# Redesigning a Minibinder Against a DUF3276 Family Protein

The target was a DUF3276 family protein, and the binder a minibinder of 74 residues.

Target sequence: MKKGGGYTVERQRLYSKTLRAGKRTYYFDVKKGRDGSTYLVITEQKDDKRNRLMIFEDRVEEFVSLLKEAVDKMKER

Starting binder sequence: SNISEAELAKVLEALSLATDKFPKYAKKTGEKKGKAEAAAIVDEPLDDNTIFIDAIILRILSKFFRESVSEILS

Predicted structure:
């Protein structure tokens, strides 16, 4: 009856943040899945191209540790 | 243990390079195996430019960061 249009807000987006990095823009969204779990979406936008990474909650800490390790390597020079 | 925005931007750029090369590897290894299961959970459209992070992908990314982060910084 009332499912017509304008319902993107009905998706369970729990958190959203944007990071602009030169020619690239990154969107970080935390969403709730159909099974009640949460997942992280990292969207990279450059020109007309968009790539997405999806990380379910059981892998998020491991993914964050990978990012921190990479940052530490950059600091070593 | 905090990551600054500048550091995050650099790592995300390196991740972009990894994901650009990774889809080619993933197509050769049958990466499509998990998309149907993920589609039952995620409430949004999926396309060929979407990668699900699992243990195998994390190991590939870790190797790529070790090899490519140095090239980016040099």
């Amino acid at each position: 009856m009332k499912k017509g249009g304008g319902y993107t807000v009905e998706r369970q987006r729990l958190y959203s943040k944007t990071l602009r990095a030169g020619k690239r823009t990154y969107y970080f969204d935390v969403k709730k899945g159909r099974d009640g779990s949460t997942y992280l979406v990292i969207t990279e936008q450059k020109d007309d191209k968009r790539n997405r990474l999806m990380i379910f909650e059981d892998r998020v800490e491991e993914f964050v540790s990978l990012l921190k390790e990479a940052v530490d390597k950059m600091k070593e020079r | 243990s905090n990551i600054s925005e500048a550091e995050l931007a650099k790592v995300l750029e390196a991740l972009s390079l990894a994901t650009d090369k990774f889809p080619k590897y993933a197509k050769k290894t049958g990466e499509k195996k998990g998309k149907a299961e993920a589609a039952a959970i995620v409430d949004e459209p999926l396309d060929d430019n979407t990668i699900f992070i699992d243990a195998i992908i994390l190991r590939i990314l870790s190797k790529f960061f070790r090899e490519s982060v140095s090239e980016i910084l040099s």

No binding was measured for these notes: every structure and every outcome below was computed.

## The site

The starting design sat against target strands and a target helix. Its first helix placed Val11 against the target's Leu67, Ala70, Val71 and Met74, while Leu8 and Leu12 met the target's Phe28. Its short strand, around Ile51, paired backbone to backbone with the target's Arg52 and Met54. Its last helix set Leu58 and Phe65 on the target's helix. Charged target residues, such as Arg34, Arg52 and Lys75, lay among these greasy patches.

Each mutant was built on the working design, the best found up to that point, and compared with it.

## Mutant 1: p.Glu7Asn and p.Thr50Gly

Glu7, on the first helix, touched the target's Val71 and formed a salt bridge with its Lys75. Thr50, at the start of the strand, hydrogen-bonded to the target's Arg52 and rested on Arg52 and Met54. With both edits, computed binding went down sharply, and the working design stayed as it was. The model no longer settled on a reliable placement. Loss of the negative charge facing Lys75 may have contributed, but the two edits were not separated.

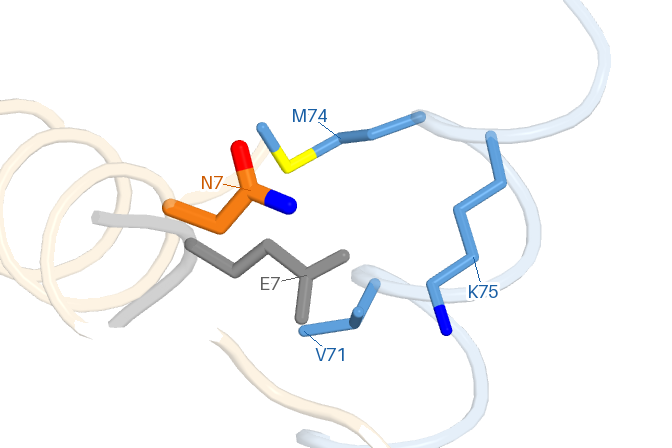
p.Glu7Asn, drawn with the target's Val71, Met74 and Lys75; the old side chain is gray, the new one orange and the target's residues blue. Only one of the repeated predictions is pictured each time, with dashes for its possible hydrogen bonds; the discussion ignores those that don't recur across predictions.

## Mutant 2: p.Glu37Arg

Glu37, on the second helix, had no steady contact with the target. After the edit, predicted binding was stronger, and the mutant became the working design. Arg37 lay against the target's Phe56 and formed a salt bridge with its Asp58. The likely reason is charge: a positive side chain suits an acidic neighbor, where a glutamate would be repelled.

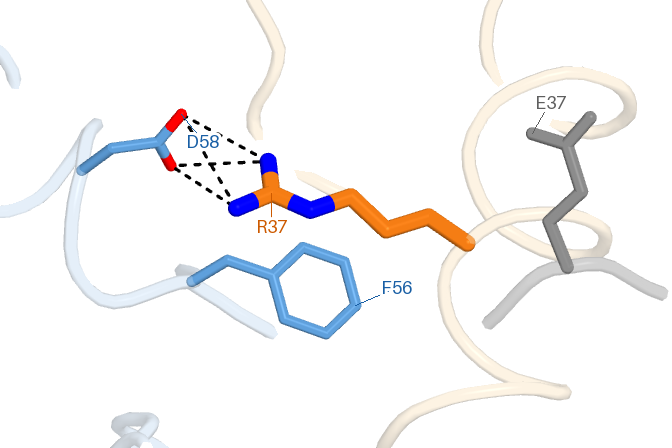
p.Glu37Arg with the target's Phe56 and Asp58.

## Mutant 3: p.Val11Tyr

Val11 sat in the middle of the first helix's contact with the target, touching Leu67, Ala70, Val71 and Met74. Tyrosine at this position made predicted binding far weaker, so the edit was dropped. No dependable pose remained. Tyrosine is much larger than valine and carries a polar hydroxyl, so it probably fitted poorly among these closely set nonpolar residues.

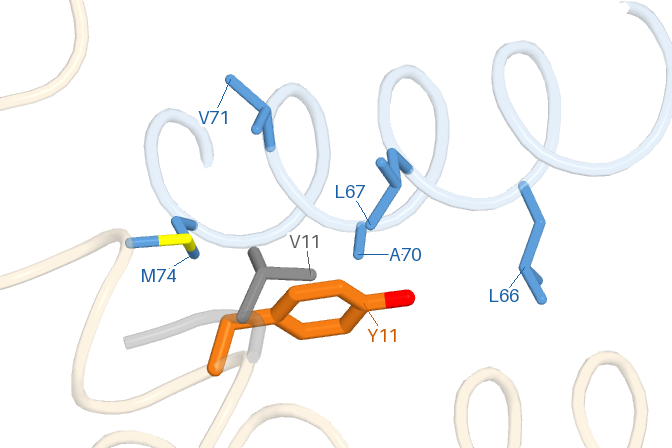
p.Val11Tyr with the target's Leu66, Leu67, Ala70, Val71 and Met74.

## Mutant 4: p.Leu46Val

Leu46, in the loop before the strand, rested on the target's Met54. Shortening it to valine left computed binding about level, and the edit was not kept. Val46 only grazed Met54. The leucine's extra reach apparently counted for little here.

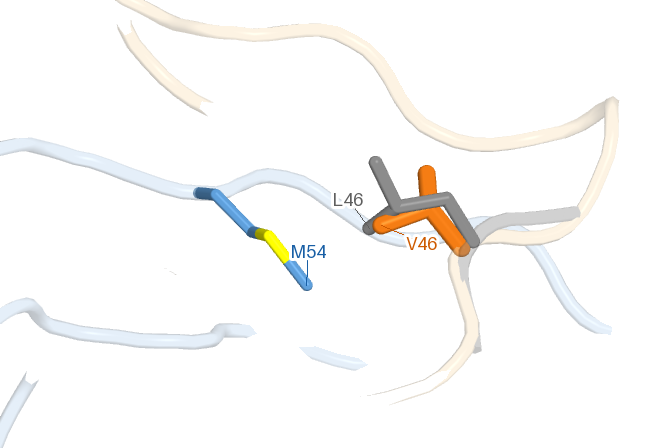
p.Leu46Val with the target's Met54.

## Mutant 5: p.Glu7Arg and p.Asn49Met

Glu7 still held its salt bridge with the target's Lys75. Asn49, in the loop leading into the strand, used its side chain to hydrogen-bond to the backbone of the target's Arg50; it also touched Asn51 and paired through its backbone with Arg52. Together, these edits sent computed binding down steeply, and the working design stood. The predicted pose was lost. Arg7 would have put a positive charge near Lys75, and Met49 could not replace asparagine's side-chain hydrogen bond; either change could have done the harm.

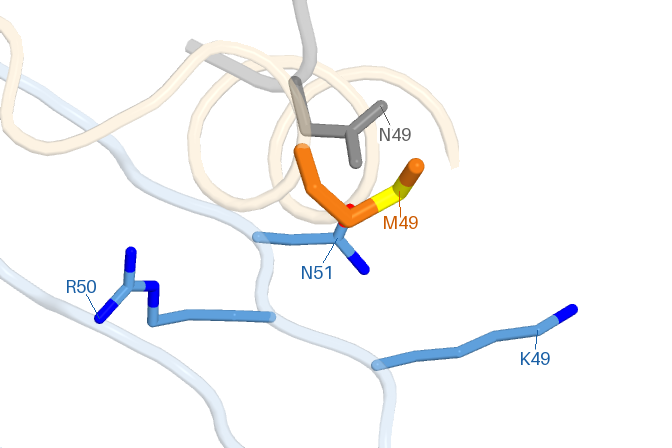
p.Asn49Met, laid onto the earlier design's pose, with the target's Lys49, Arg50 and Asn51.

## Mutant 6: p.Asp54Ala

Asp54, in the loop between the strand and the last helix, came only lightly near the target's Arg59. Its replacement by alanine made predicted binding much weaker, and the edit was rejected. The model gave no trustworthy placement. A negative charge near Arg59 was lost, but so slight a contact does not explain so large a drop.

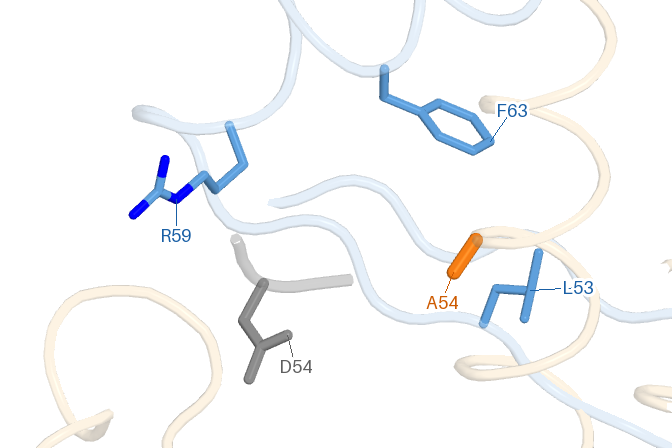
p.Asp54Ala, laid onto the earlier design's pose, with the target's Leu53, Arg59 and Phe63.

## Mutant 7: p.Ile53Val

Ile53, on the strand, touched the target's Ile55 and Phe63 and shared a backbone pairing with Met54. With valine there, computed binding went up, and the edit was carried forward. Val53 kept the pairing and lay against the target's Leu53, Met54 and Ile55, giving up Phe63. Elsewhere, Asn2 gained a backbone hydrogen bond to Lys75. Valine is smaller but equally nonpolar, which may have suited the space better.

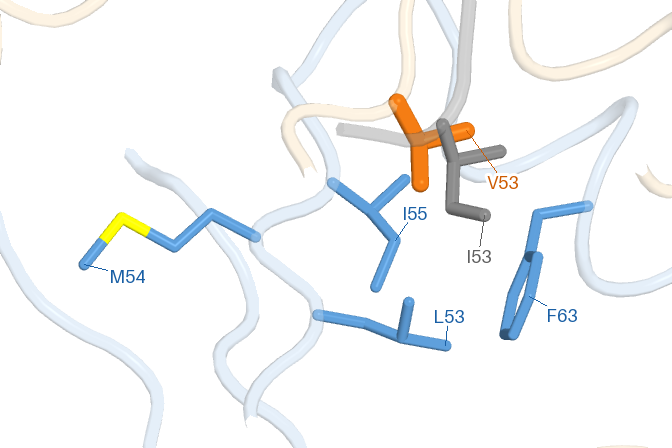
p.Ile53Val with the target's Leu53, Met54, Ile55 and Phe63.

## Mutant 8: p.Glu7Phe

In the new working design, Glu7 was modelled only lightly against the target's Met74 and Lys75. Phenylalanine here brought a large fall in computed binding, and the working design was unchanged. Phe7 did find contacts, with Val71 and Lys75, but Asn2 lost its backbone hydrogen bond to Lys75. A neutral ring probably could not stand in for a negative charge beside a lysine.

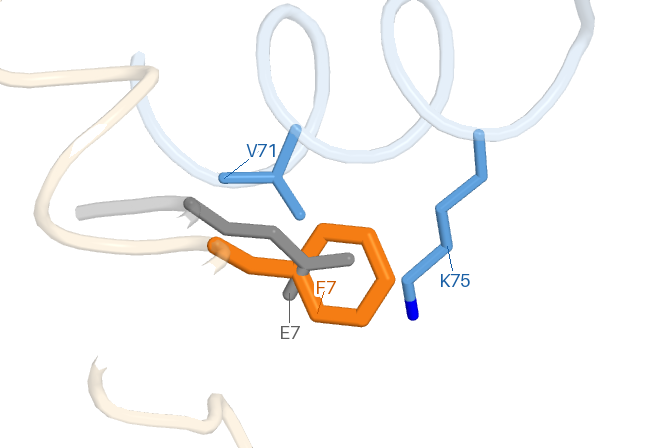
p.Glu7Phe with the target's Val71 and Lys75.

## Mutant 9: p.Ser62Gly

Ser62, on the last helix, touched the target's Leu66. Removing its side chain made no clear difference to predicted binding, and the serine was retained. Gly62 scarcely reached Leu66. A small polar side chain probably gained little from a leucine.

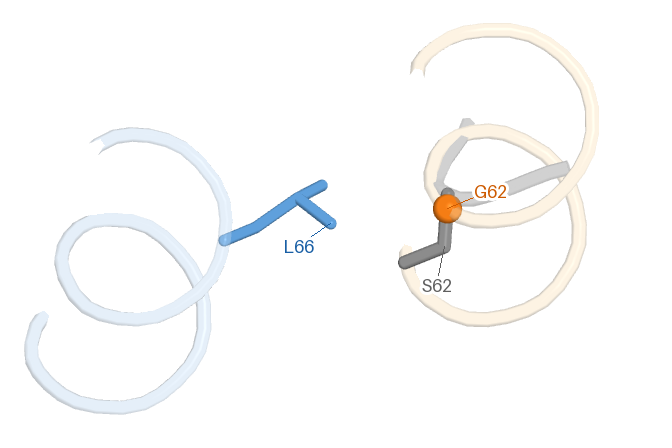
p.Ser62Gly with the target's Leu66.

## Mutant 10: p.Thr19Ile, p.Asp43Gly and p.Ser62Ala

Thr19, on the first helix, brushed the target's Leu53. Asp43, in the loop after the second helix, made a salt bridge with Arg34, and Ser62 touched Leu66. The three edits together gave stronger predicted binding and a new working design. Ile19 lay against the target's Asn51 and Leu53, Ala62 kept the Leu66 contact, and Gly43 gave up the salt bridge. The added nonpolar contact at Leu53 may have helped, but this mutant could not divide the credit.

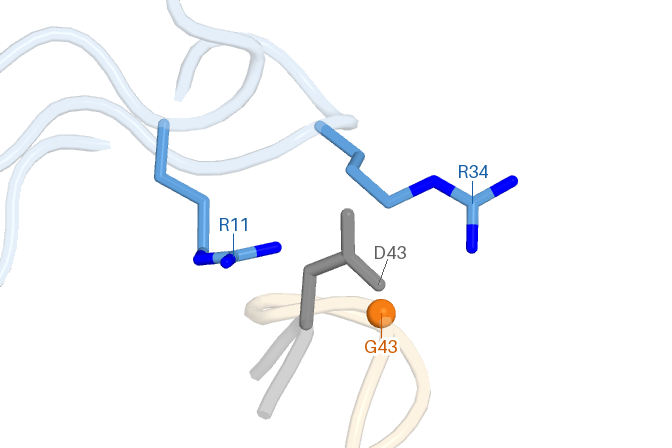
p.Asp43Gly with the target's Arg11 and Arg34.

## Mutant 11: p.Glu7Asp

Glu7 now touched the target's Lys75 and formed a salt bridge with it. Aspartate in its place weakened predicted binding, and the edit was not adopted. Asp7 met Met74 instead, without the salt bridge. Aspartate has the same charge on a shorter side chain, so reach was the likely difficulty.

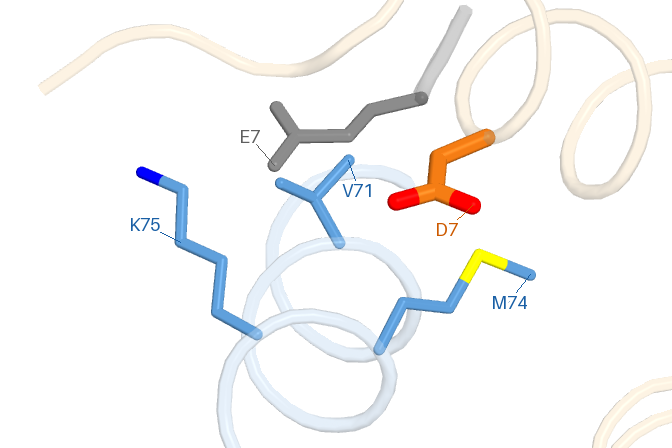
p.Glu7Asp with the target's Val71, Met74 and Lys75.

## Mutant 12: p.Glu7Asp and p.Pro23Leu

The same edit at Glu7, which again began with its Lys75 salt bridge, was paired with one at Pro23, near the end of the first helix and without steady target contact. Computed binding stayed about where it was, and neither edit was kept. Asp7 again lacked the salt bridge. Leu23 just reached the target's Asn51, and Leu61 gained contact with Leu53. Since p.Glu7Asp alone had been worse, p.Pro23Leu may have offset its cost, though those contacts are thin evidence of how.

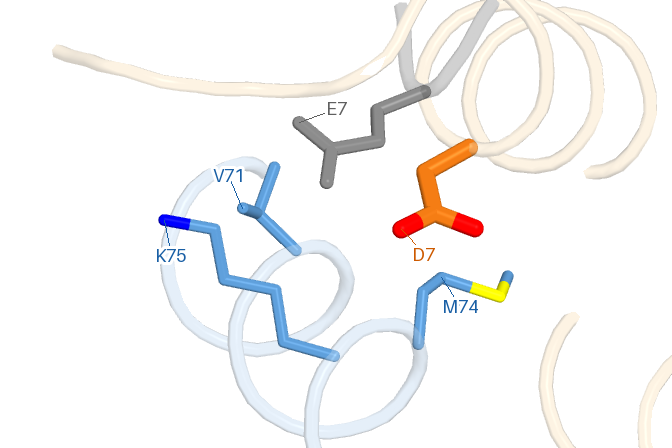
p.Glu7Asp, from the pair with p.Pro23Leu, with the target's Val71, Met74 and Lys75.

## Mutant 13: p.Glu44Gln

Glu44, in the loop before the strand, barely approached the target's Arg11. Swapping it for glutamine did not noticeably move predicted binding, and glutamate remained. Gln44 had no steady contact. With so little contact to begin with, the lost charge probably had little to act on.

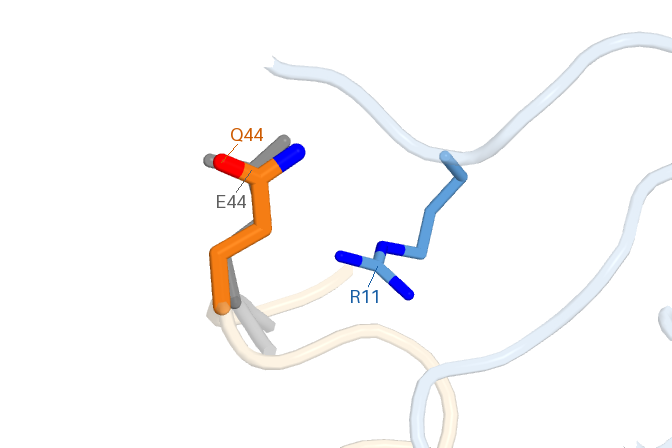
p.Glu44Gln with the target's Arg11.

## Mutant 14: p.Ile19Asn

Ile19 rested on the target's Asn51 and Leu53. Asparagine there made computed binding drop severely, and the working design held. The confident pose disappeared. A polar side chain was probably a poor partner for Leu53.

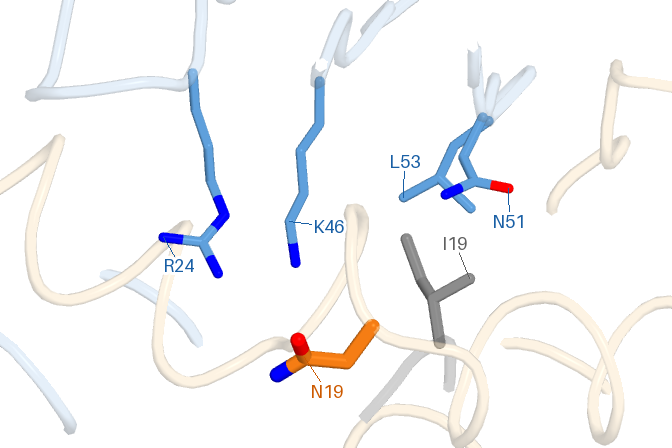
p.Ile19Asn, laid onto the earlier design's pose, with the target's Arg24, Lys46, Asn51 and Leu53.

## Mutant 15: p.Pro23Leu and p.Phe52Gly

Pro23 again had no steady target contact, while Phe52, on the strand, lay against the target's Met54 and Phe56. This pair raised computed binding and became the working design. Leu23 lightly touched Asn51, Leu61 gained contact with Leu53, and Gly52 kept only a faint touch on Met54 and Phe56. The contacts do not explain why losing an aromatic side chain was tolerated, and neither edit was tested alone.

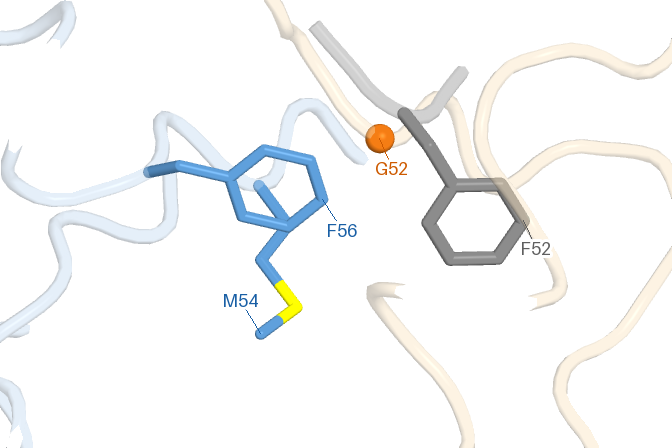
p.Phe52Gly with the target's Met54 and Phe56.

## Mutant 16: p.Leu46Ile

By this stage Leu46 had no steady contact with the target. Isoleucine left predicted binding essentially unchanged, and leucine stayed. Ile46 made no steady contact either, consistent with a position that had little direct role.

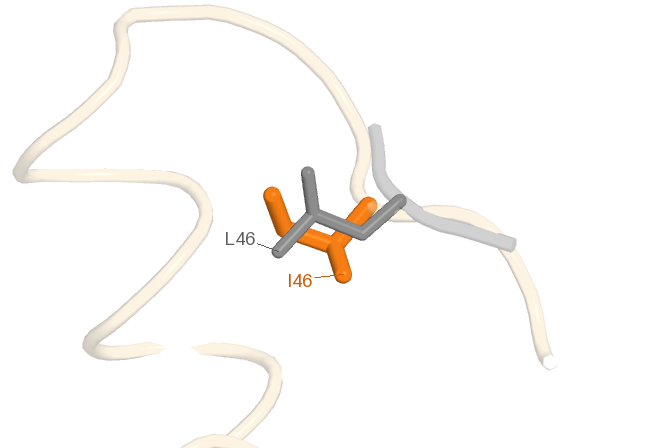
p.Leu46Ile, with no target residue close enough to be drawn.

## Mutant 17: p.Ala6Ser

Ala6, on the first helix, had no steady target contact. Serine there produced no clear shift in computed binding, and the edit was not taken up. Ser6 did not reach the target either, which fits the flat result.

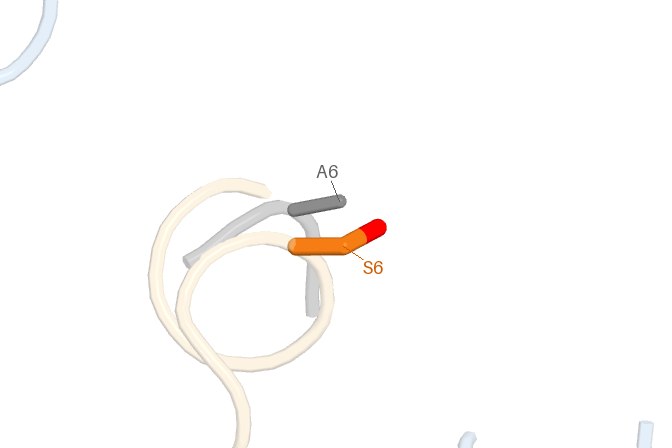
p.Ala6Ser, with no target residue close enough to be drawn.

## The overall best

The best design was the one formed by p.Pro23Leu and p.Phe52Gly, on top of p.Glu37Arg, p.Ile53Val, p.Thr19Ile, p.Asp43Gly and p.Ser62Ala. Its predicted binding was far stronger than the starting design's.

Final binder sequence: SNISEAELAKVLEALSLAIDKFLKYAKKTGEKKGKARAAAIVGEPLDDNTIGVDAIILRILAKFFRESVSEILS

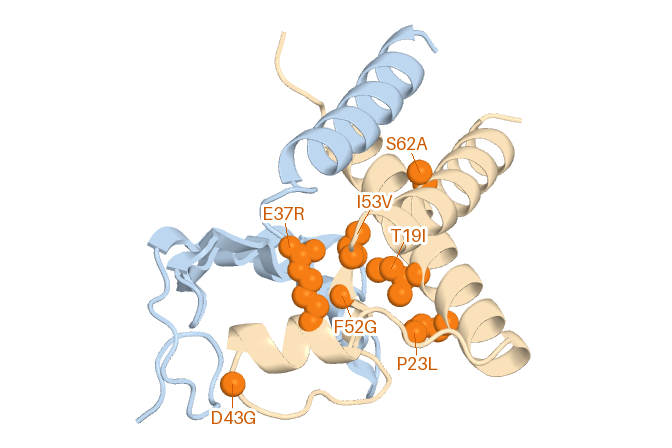
The whole final complex, with the target pale blue, the binder pale orange and the side chains that differ from the start as orange spheres.

## What this target wants from a binder

The predictions favor a first helix with glutamate at position 7, long enough and negative enough to pair with the target's Lys75. Neutral, positive and shorter replacements did not improve on it. Position 11 favors a compact nonpolar residue such as valine against Ala70, Val71 and Met74; tyrosine was strongly disfavored. Position 19 favors a nonpolar side chain near Leu53, since asparagine fared badly where isoleucine had done well.

On the second helix, arginine at position 37 suits Phe56 and Asp58. On the strand, valine at 53 was preferred to isoleucine, and the backbone pairing with Arg52 and Met54 is worth preserving. Aspartate at 54 should stay, although its contacts do not show why.

Some lessons remain tentative. Alanine at 62, glycine at 43 and 52, and leucine at 23 arrived only in successful combinations, so their separate effects are unknown. The edits tried at 6, 44 and 46 changed little, which makes those positions weak places to seek gains. Above all, the predictions advise against placing a mismatched charge beside Lys75, a bulky ring at position 11, or a polar side chain against Leu53.